# Reading a Phosphatase Surface Through a Nanobody's Loops

How does a small protein hold on to a surface that is neither all oil nor all charge? The target is a bacterial phosphatase. Its binding site mixes aromatic rings and aliphatic side chains with polar groups, and acidic and basic residues lie within the same patch. A binder needs hydrophobic side chains where the surface is oily, and matching charge or polarity where it is not. The binder is a nanobody, a single antibody domain that reaches out with three loops.

Target sequence: MTDATNKLSEIYNFEQMTDWLGTSGQPEREQFEAIADAGYQAVINLALPTSDNAIADEASIVTCLGMGYHHIPVKFEEPTVDDLRTFLGVMRALDGKKVWVHCVVNARVSAFVFQYLRYEKGVDDDSARSTLLTQWEPKMDDTWRNFLRIPKEAVQ

Starting nanobody sequence: QVQLVESGGRLVQTGGSLRLSCAASGDTIFILTMGWFRQAPGKEREFVAAIRLISGTTYYADSVAGRFTISRDNAKNTVALQMNSLKPEDTAIYYCAAGSRVDGSPPEDYWGQGTQVTVSS

Predicted structure:
């Protein structure tokens, strides 16, 4: 385990899903350097720019470190088919790259990554669930239960 | 269900130092603020310190500012309270607390069982 990998575990609600896919809640400004040092090539942010925890110049920080930056703001109370379709499209464009995906607490990310791993990578349902999603799924409201039920056909 | 477990309370002399720790477990996904309250015998529970877990922003009661320092370790889901220059007036049961508000309000959604701090003359 490298020193850069150890620093990643300090990022809020961090979970490594695959060798190329890191997930978390909102990183601190200084923590994007650790993400870049670990070899990540792109960051996808699913949180709103109006979030209390938003870093206003996050795109500049990420791109100055040599990573691509993609912002897909997802309203927690209203995730949509279009949000998911956009996320899947961005992930396809980044195929073969090491990608970091974050929101505020990794809840939105856990649901989006679940759909990505199943629909694009053929991962079985249990392996596509993060620890966070496993903890959250039994207490989800209908909005997020319906999001998890968006069929593959709706987003391809 | 969030479980908060405090540790570190003990007897110390006036002017001494003590470090309290609180570990959070259970359904912690949406916990965004943690902090400490205290309750001396015959008094109401009062706010001591809080920290926002993502930003690290800290808040202190006037009575402890400059003497106490709150910190967090997100990898371990813990917060700590470093208490320096302790006074007999700091004697209390110290409670860890947690919540999801990020507006500067003290966290009051979940509570630990408390740890006794006694500061002797």
């Amino acid at each position: 385990m490298t020193d850069a990998t150890n620093k990643l575990s300090e990022i809020y609600n961090f979970e490594q899903m695959t060798d190329w896919l890191g997930t978390s809640g909102q990183p601190e400004r200084e923590q994007f350097e650790a993400i870049a040092d670990a070899g990540y090539q792109a960051v996808i942010n699913l949180a709103l720019p109006t979030s209390d925890n938003a870093i206003a110049d996050e795109a500049s920080i990420v791109t100055c470190l040599g990573m691509g930056y993609h912002h897909i703001p997802v309203k927690f109370e209203e995730p949509t088919v279009d949000d998911l379709r956009t996320f899947l499209g961005v992930m396809r464009a980044l195929d073969g790259k090491k990608v970091w995906v974050h929101c505020v607490v990794n809840a939105r990310v856990s649901a989006f990554v679940f759909q990505y791993l199943r629909y694009e990578k053929g991962v079985d349902d249990d392996s596509a669930r993060s620890t966070l999603l496993t903890q959250w799924e039994p207490k989800m409201d209908d909005t997020w239960r319906n999001f998890l039920r968006i069929p593959k056909e709706a987003v391809q | 269900q969030v479980q908060l477990v405090e540790s570190g309370g003990r007897l110390v002399q006036t002017g001494g130092s003590l470090r309290l720790s609180c570990a959070a477990s259970g359904d912690t996904i949406f916990i965004l603020t943690m902090g400490w309250f205290r309750q001396a015998p015959g008094k109401e529970r009062e706010f001591v310190a809080a920290i926002r877990l993502i930003s690290g922003t800290t808040y202190y009661a006037d009575s402890v500012a400059g003497r106490f320092t709150i910190s967090r370790d997100n990898a371990k889901n813990t917060v700590a309270l470093q208490m320096n220059s302790l006074k007999p007036e700091d004697t209390a049961i110290y409670y860890c607390a947690a919540g999801s508000r990020v507006d500067g309000s003290p966290p009051e959604d979940y509570w630990g069982q408390g740890t006794q701090v006694t500061v002797s003359s």

Residues are numbered sequentially along each chain, not by an antibody scheme. Every structure and every binding outcome discussed here is a computer prediction; nothing has been measured at the bench.

Where does the starting design touch the target? In the first loop, Ile29 lies against target Leu132, Gln135 and Trp136, and Phe30 against Phe76, Val105, Ala107 and Trp136. The backbone of Ile31 hydrogen-bonds to Tyr12, which Leu32 also covers. In the second loop, Leu53 meets Tyr12, and Ile54 reaches Tyr12, Gln26, Asn53 and Val104. Framework Arg72 pairs with Glu28, while Val102 in the third loop rests on Asp52.

## 1. Two light contacts

What happens when two lightly engaged residues change together? The variant is Thr28Ile/Arg52Ser. In the first loop, Thr28 grazes target Tyr12; in the second, Arg52 grazes Asp52 and Asn53.

The variant is disfavored by the calculation, so the working design stays as it was. Ile28 still only grazes Tyr12, and Ser52 keeps just a light touch on Asn53. Elsewhere, Ile54 loses Val104 and framework Asn74 loses Tyr12. Serine's shorter side chain probably costs some reach, though the two edits are not separated.

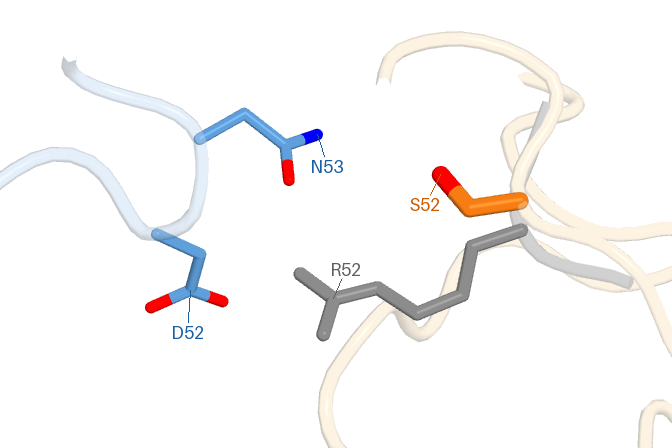
Close-up of Arg52Ser near target Asp52 and Asn53, with the old side chain gray, the new one orange and the target's residues blue. These views use one predicted model apiece and draw its polar contacts as dashes; some don't hold up in repeat predictions, and the text doesn't count them.

## 2. A charge beside a ring

Can the first loop take a charged side chain where it now has an oily one? The variant is Gly26Thr/Leu32Arg. Gly26 lightly meets target Gln135, while Leu32 lies on the ring of Tyr12.

The calculation strongly disfavors this pair, and the working design is kept. No reliable placement emerges, so there are no new contacts to read. Arginine's positive charge is likely a poor substitute for leucine's oily surface, but Gly26Thr may share the blame.

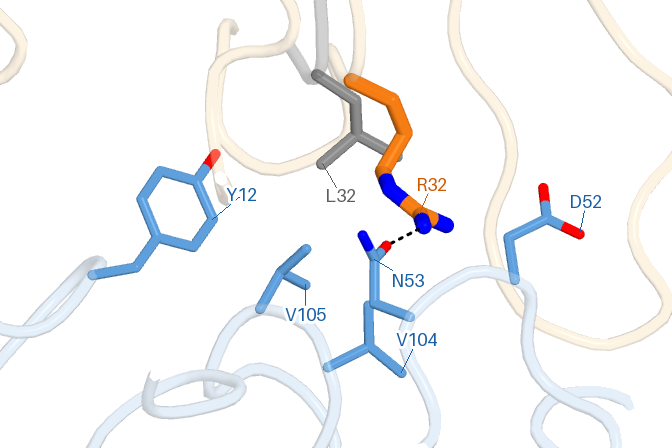
Close-up of Leu32Arg, with target Tyr12, Asp52, Asn53, Val104 and Val105 drawn.

## 3. The start of the first loop

How much does a light contact matter if it carries a charge? The variant is Gly26Thr/Asp27Ser. Gly26 grazes target Gln135, and its neighbor Asp27 grazes both Gln135 and Lys139.

This one, too, is strongly disfavored by the calculation; the working design does not change. The prediction again fails to settle on a placement. Serine is neutral, so the variant probably loses an attraction to the positive Lys139. Gly26Thr comes along here as well, which leaves the effect of each edit open.

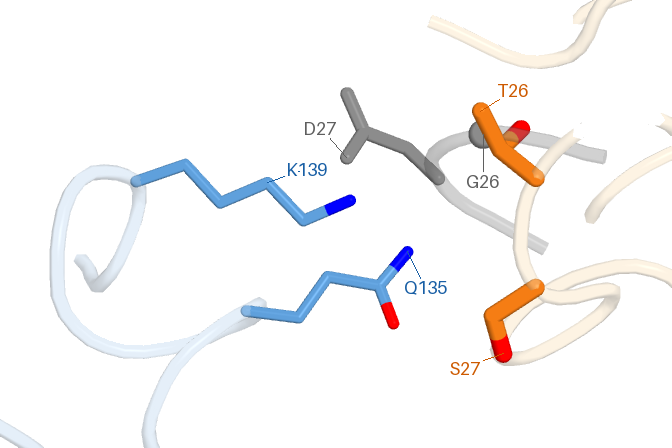
Close-up of Asp27Ser and Gly26Thr, the variant laid onto the earlier design's pose, with target Gln135 and Lys139 drawn.

## 4. Reshaping the oily center

Is any hydrophobic side chain as good as another? The variant is Leu32Tyr/Ile54Leu. Leu32 covers target Tyr12, and Ile54 in the second loop touches Tyr12, Gln26, Asn53 and Val104.

Strongly disfavored, says the calculation, and neither edit is carried forward. No dependable pose is found. Ile54Leu keeps the side chain oily and much the same size, whereas Leu32Tyr adds a bulky ring with a polar end. That bulk is a possible cause, not an isolated one.

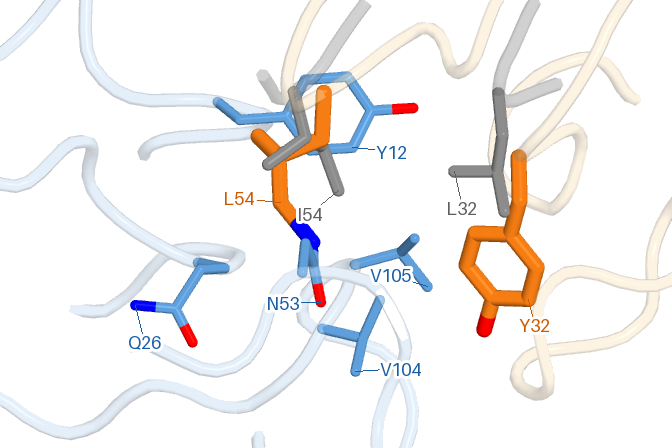
Close-up of Ile54Leu and Leu32Tyr, with target Tyr12, Gln26, Asn53, Val104 and Val105 drawn.

## 5. Three edits across two loops

What if leucine enters the first loop twice while the second loop gets a smaller ring? The variant is Thr28Leu/Ile29Leu/Arg52His. Thr28 grazes target Tyr12, Ile29 lies against Leu132, Gln135 and Trp136, and Arg52 brushes Asp52 and Asn53.

The variant is strongly disfavored by the calculation, and the working design stands. With no trustworthy placement, the contacts cannot say why. Leucine and isoleucine are alike in size and oiliness, so simple chemistry offers no clear culprit.

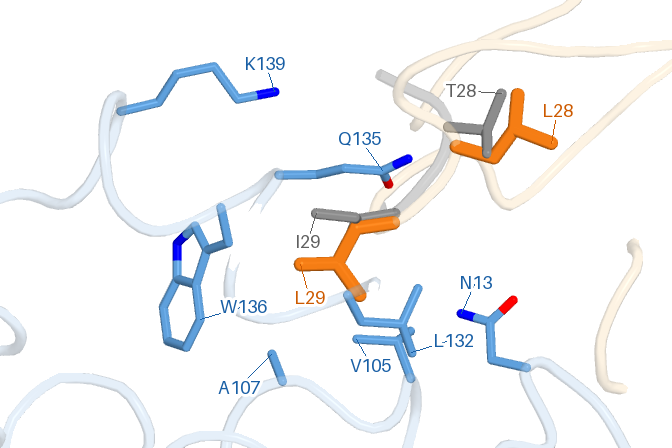
Close-up of Ile29Leu and Thr28Leu, with target Asn13, Val105, Ala107, Leu132, Gln135, Trp136 and Lys139 drawn.

## 6. Leucine at 29, with a new partner

Does Ile29Leu fare differently in other company? The variant is Ile29Leu/Ser105Arg. Ile29 still covers target Leu132, Gln135 and Trp136; Ser105, in the third loop, has no lasting contact with the target.

Again the calculation strongly disfavors the change, and the working design is retained. No clear pose appears. Leu29 has now been present in two such results, but never alone. The new arginine, long and charged, may be just as responsible, and the contacts do not decide between them.

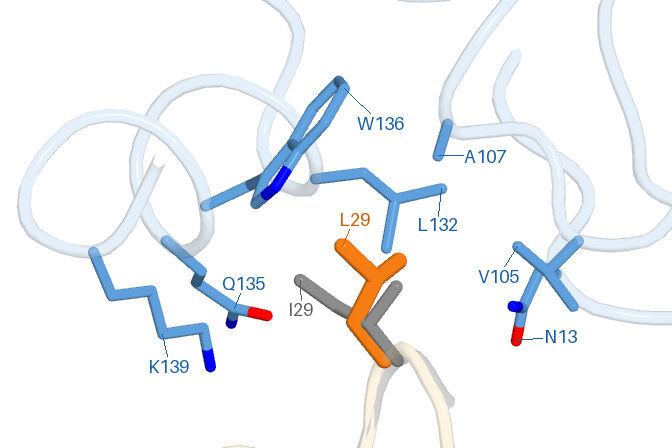
Close-up of Ile29Leu, with target Asn13, Val105, Ala107, Leu132, Gln135, Trp136 and Lys139 drawn.

## 7. Gentle substitutions

Are three conservative edits safer than one bold one? The variant is Ile31Val/Leu32Met/Arg52Lys. The backbone of Ile31 bonds to target Tyr12, Leu32 covers the same residue, and Arg52 grazes Asp52 and Asn53.

The trio is disfavored by the calculation, though less severely than the last few, and the working design remains. Val31 keeps its backbone bond. Met32 leaves Tyr12 for Val104 and Val105, and Lys52 finds no lasting partner. The lost contacts with Tyr12 and the Asp52–Asn53 loop probably outweigh the new oily ones.

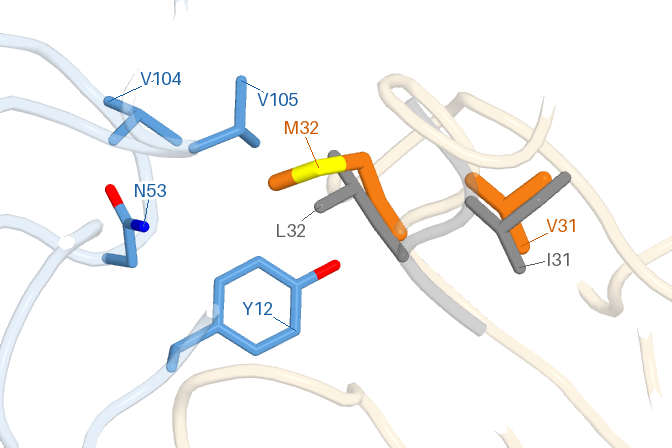
Close-up of Leu32Met and Ile31Val, with target Tyr12, Asn53, Val104 and Val105 drawn.

## 8. One edit in each loop

Can all three loops change at once? The variant is Ile29Tyr/Ser55Lys/Val102Ile. Ile29 meets target Leu132, Gln135 and Trp136; Ser55, in the second loop, has no steady contact; Val102 rests on Asp52.

This variant is favored by the calculation and becomes the working design. Tyr29 makes a backbone hydrogen bond to Asn13 and lies against Asn13, Thr131, Leu132 and Gln135. The side chain of Lys55 bonds to the backbone of Asp52 and covers Asn53. Ile102 stays on Asp52, while Phe30 loses Phe76. Lysine's positive charge probably suits the neighborhood of acidic Asp52, but the three edits share the credit.

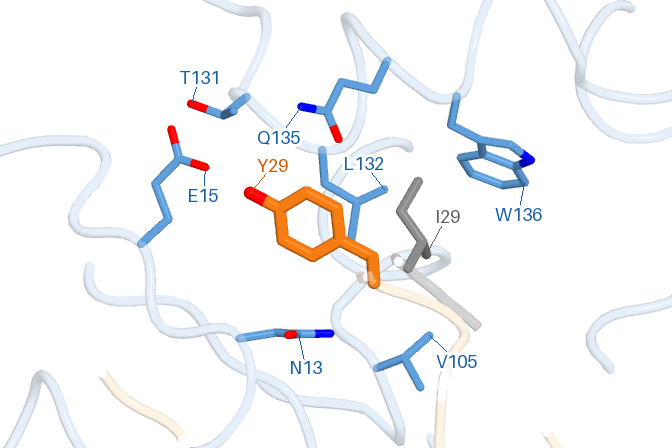
Close-up of Ile29Tyr, with target Asn13, Glu15, Val105, Thr131, Leu132, Gln135 and Trp136 drawn.

## 9. Trading rings and chains

What if one ring leaves the interface and two others enter? The variant is Phe30Ile/Leu32Tyr/Leu53Tyr. Phe30 lies against target Val105, Ala107 and Trp136, while Leu32 and Leu53 both cover Tyr12.

The answer is strongly disfavored by the calculation, so the working design keeps all three original residues. No pose can be trusted. Isoleucine lacks the aromatic ring that phenylalanine offers Trp136, which may contribute. The two added tyrosines are equally open to suspicion.

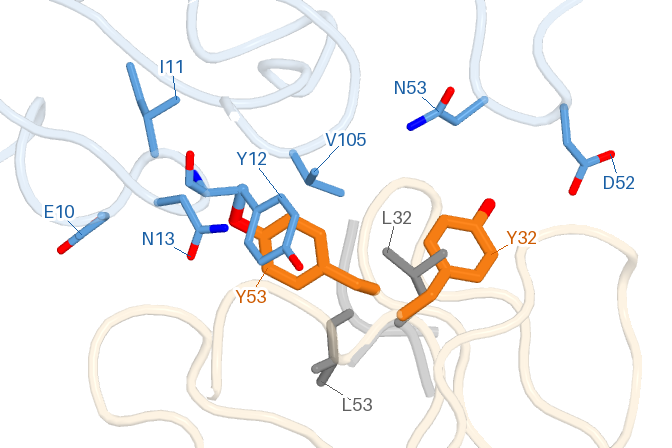
Close-up of Leu32Tyr and Leu53Tyr, with target Glu10, Ile11, Tyr12, Asn13, Asp52, Asn53 and Val105 drawn.

## 10. Removing a side chain

Can a residue give up its whole side chain and still serve the interface? The variant is Tyr29Gly/Asp109Ile. Tyr29 bonds through its backbone to target Asn13 and covers Asn13, Thr131, Leu132 and Gln135. Asp109, in the third loop, has no steady contact.

The variant is favored by the calculation and becomes the working design. Gly29 bonds through its backbone to both Tyr12 and Asn13, and Phe30 gains Leu132. Ile109 still meets nothing. Without a side chain at 29, the loop may settle more freely, but the share due to Asp109Ile is unknown.

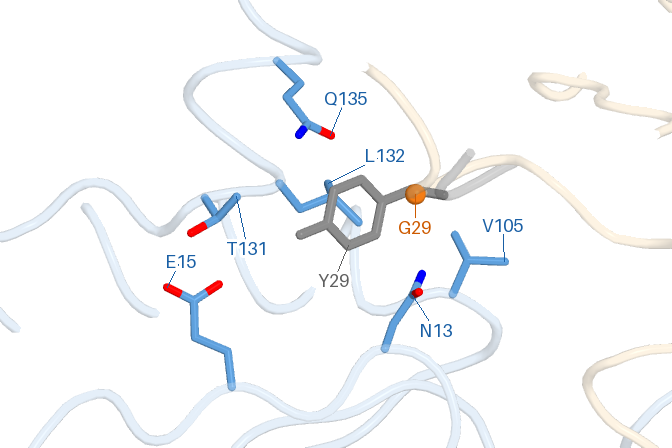
Close-up of Tyr29Gly, with target Asn13, Glu15, Val105, Thr131, Leu132 and Gln135 drawn.

## 11. A ring in the second loop

What should stand at position 52, where arginine now has no steady partner? The variant is Arg52Tyr/Arg101Lys. Arg101, in the third loop, likewise has no lasting contact.

The pair is favored by the calculation and is carried forward as the working design. Tyr52 hydrogen-bonds to target Asn53 and lies against it, while Lys101 stays without a partner. Gly29 gains a backbone bond to Gln135, and Ile54 loses Val104. Tyrosine combines a broad ring with a polar hydroxyl, a plausible match for polar Asn53.

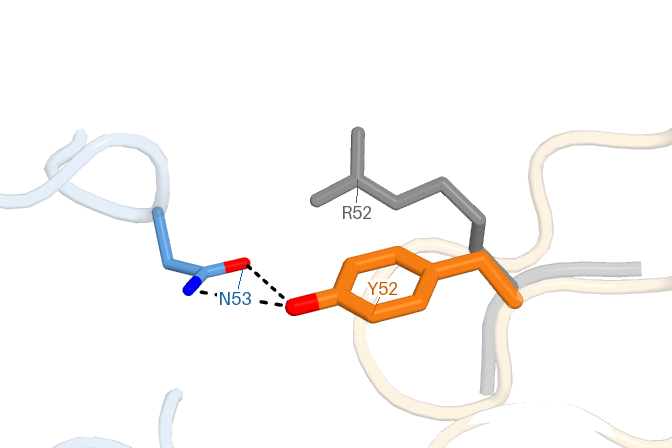
Close-up of Arg52Tyr beside target Asn53.

## 12. Oil in place of acid

Would an oily residue serve at position 27? The variant is Asp27Leu/Ile102Leu. In the working design, Asp27 now forms a salt bridge with target Lys139 and lies against Gln135; Ile102 also rests on Lys139.

The calculation strongly disfavors the variant, and the working design is unchanged. No firm placement is predicted. Leucine cannot form a salt bridge, so losing the charge pair is a likely reason, though Ile102Leu may contribute.

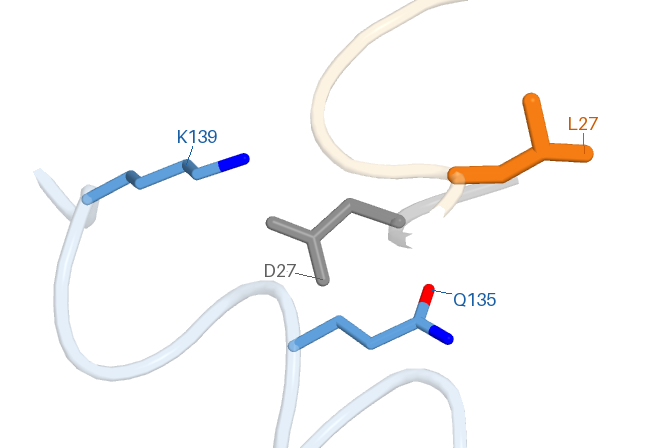
Close-up of Asp27Leu, the variant laid onto the earlier design's pose, with target Gln135 and Lys139 drawn.

## 13. Similar shape, no charge

If asparagine is nearly the size of aspartate, can it stand in? The variant is Asp27Asn/Ile54Thr/Asp103Ser. Asp27 pairs with target Lys139 and touches Gln135, Ile54 covers Tyr12, Gln26 and Asn53, and Asp103 in the third loop lies against Phe76.

It is strongly disfavored by the calculation, and the working design holds. Once more no pose is reliable. Asparagine is polar but neutral, so the missing charge is a reasonable suspect. Threonine is also less oily than isoleucine, and nothing here separates the three.

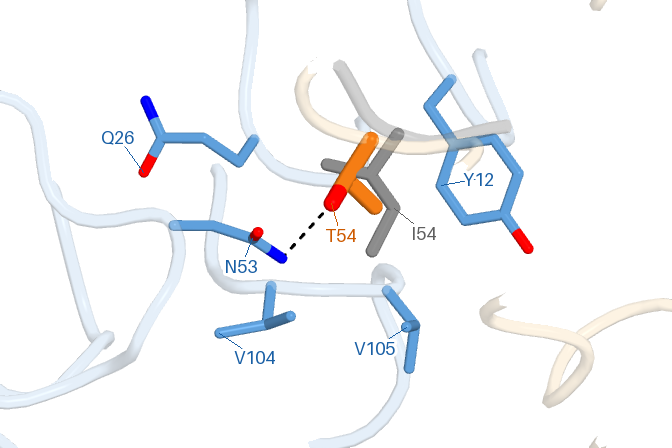
Close-up of Ile54Thr, with target Tyr12, Gln26, Asn53, Val104 and Val105 drawn.

## 14. Isoleucine at 29 again

Does the loop gain if glycine gives way to an oily side chain? The variant is Gly29Ile/Ile31Val. Gly29 bonds through its backbone to target Asn13 and Gln135, and Ile31 does the same to Tyr12.

The variant is disfavored by the calculation, and glycine stays in the working design. Ile29 does cover Leu132, Gln135 and Trp136, but Val31 only grazes Tyr12 and the whole pose shifts. Gly26 gains a backbone bond to Lys139, Phe30 swaps Leu132 for Phe76, and Leu32 gains Tyr12. Asp27 loses both Gln135 and its salt bridge with Lys139, probably a costly exchange.

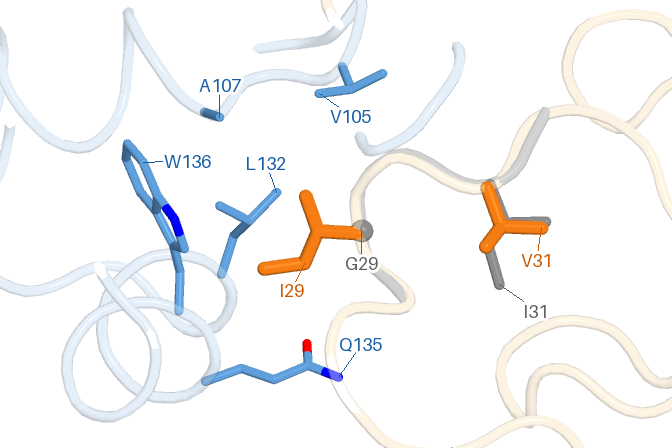
Close-up of Gly29Ile and Ile31Val, the old binder laid onto the new pose, with target Val105, Ala107, Leu132, Gln135 and Trp136 drawn.

## 15. Small, flexible and oily

How specific are the needs at 29, 30 and 52? The variant is Gly29Ser/Phe30Met/Tyr52Ile. Gly29 bonds through its backbone to target Asn13 and Gln135, Phe30 touches Val105, Ala107, Leu132 and Trp136, and Tyr52 bonds to and covers Asn53.

The calculation strongly disfavors the combination, leaving the working design in place. It yields no secure pose. Both aromatic rings are gone, and isoleucine's side chain cannot hydrogen-bond to Asn53; these losses probably matter, in unknown proportion.

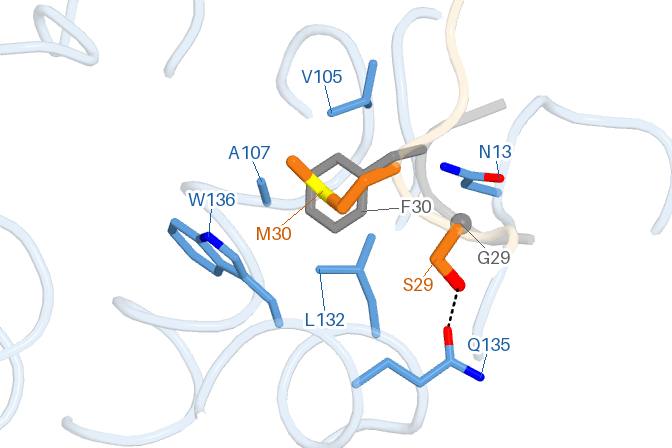
Close-up of Phe30Met and Gly29Ser, with target Asn13, Val105, Ala107, Leu132, Gln135 and Trp136 drawn.

## 16. Two polar residues at the loop's start

Can uncharged polar groups hold the edge near Lys139? The variant is Gly26Asn/Asp27Thr. Gly26 grazes target Gln135; Asp27 covers Gln135 and pairs with Lys139.

The variant is strongly disfavored by the calculation, so neither edit is kept. This time a pose can be read. Asn26 and Thr27 each only graze Gln135, and the salt bridge is gone. Gly29 loses its bond to Gln135, Phe30 loses Leu132, and Ile102 moves from Lys139 to Phe76. Threonine's lack of charge is the likeliest reason.

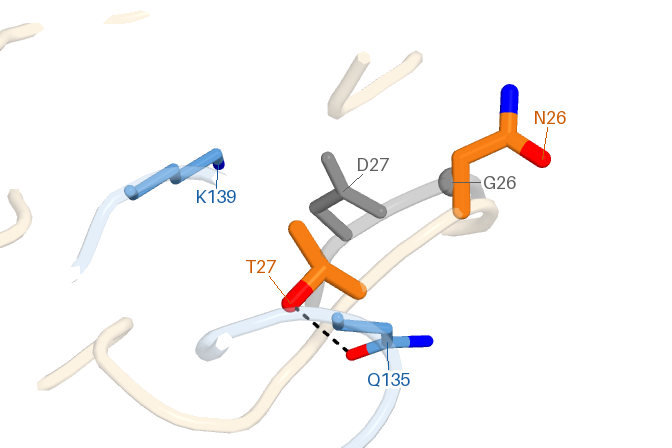
Close-up of Asp27Thr and Gly26Asn, with target Gln135 and Lys139 drawn.

## What this target wants from a binder

The best design is therefore the one reached with Arg52Tyr/Arg101Lys. It also carries Gly29, Lys55, Ile102 and Ile109, and its predicted binding is far better than the starting design's.

Final nanobody sequence: QVQLVESGGRLVQTGGSLRLSCAASGDTGFILTMGWFRQAPGKEREFVAAIYLIKGTTYYADSVAGRFTISRDNAKNTVALQMNSLKPEDTAIYYCAAGSKIDGSPPEIYWGQGTQVTVSS

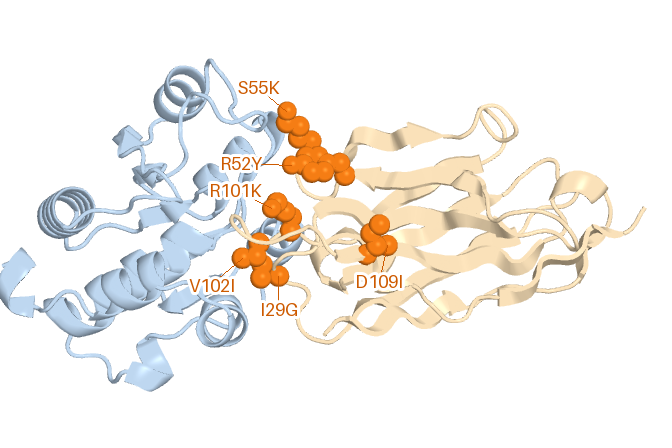
The whole final complex, with the target pale blue, the binder pale orange and the side chains that differ from the start shown as orange spheres.

What do the predictions favor, then? At position 27, an acid facing target Lys139: serine, leucine, asparagine and threonine all appear in disfavored variants, though always beside other edits. At 29, glycine, whose backbone reaches Asn13 and Gln135. Tyrosine there was a step forward, but leucine, serine and a return to isoleucine all sit in disfavored combinations.

At 30, the predictions favor keeping phenylalanine against Val105, Ala107, Leu132 and Trp136. In the second loop, they favor tyrosine at 52 for Asn53, lysine at 55 for the backbone of Asp52, and the original Leu53 and Ile54 over Tyr12. Framework Arg72 keeps its salt bridge with Glu28 and was never varied.

What is best avoided? Removing the charge at 27, replacing the ring at 30, and altering Gly26, Ile31 or Leu32, since every variant that did so was disfavored. Because edits nearly always came together, these are cautions, not proofs; testing them singly would be the next useful step.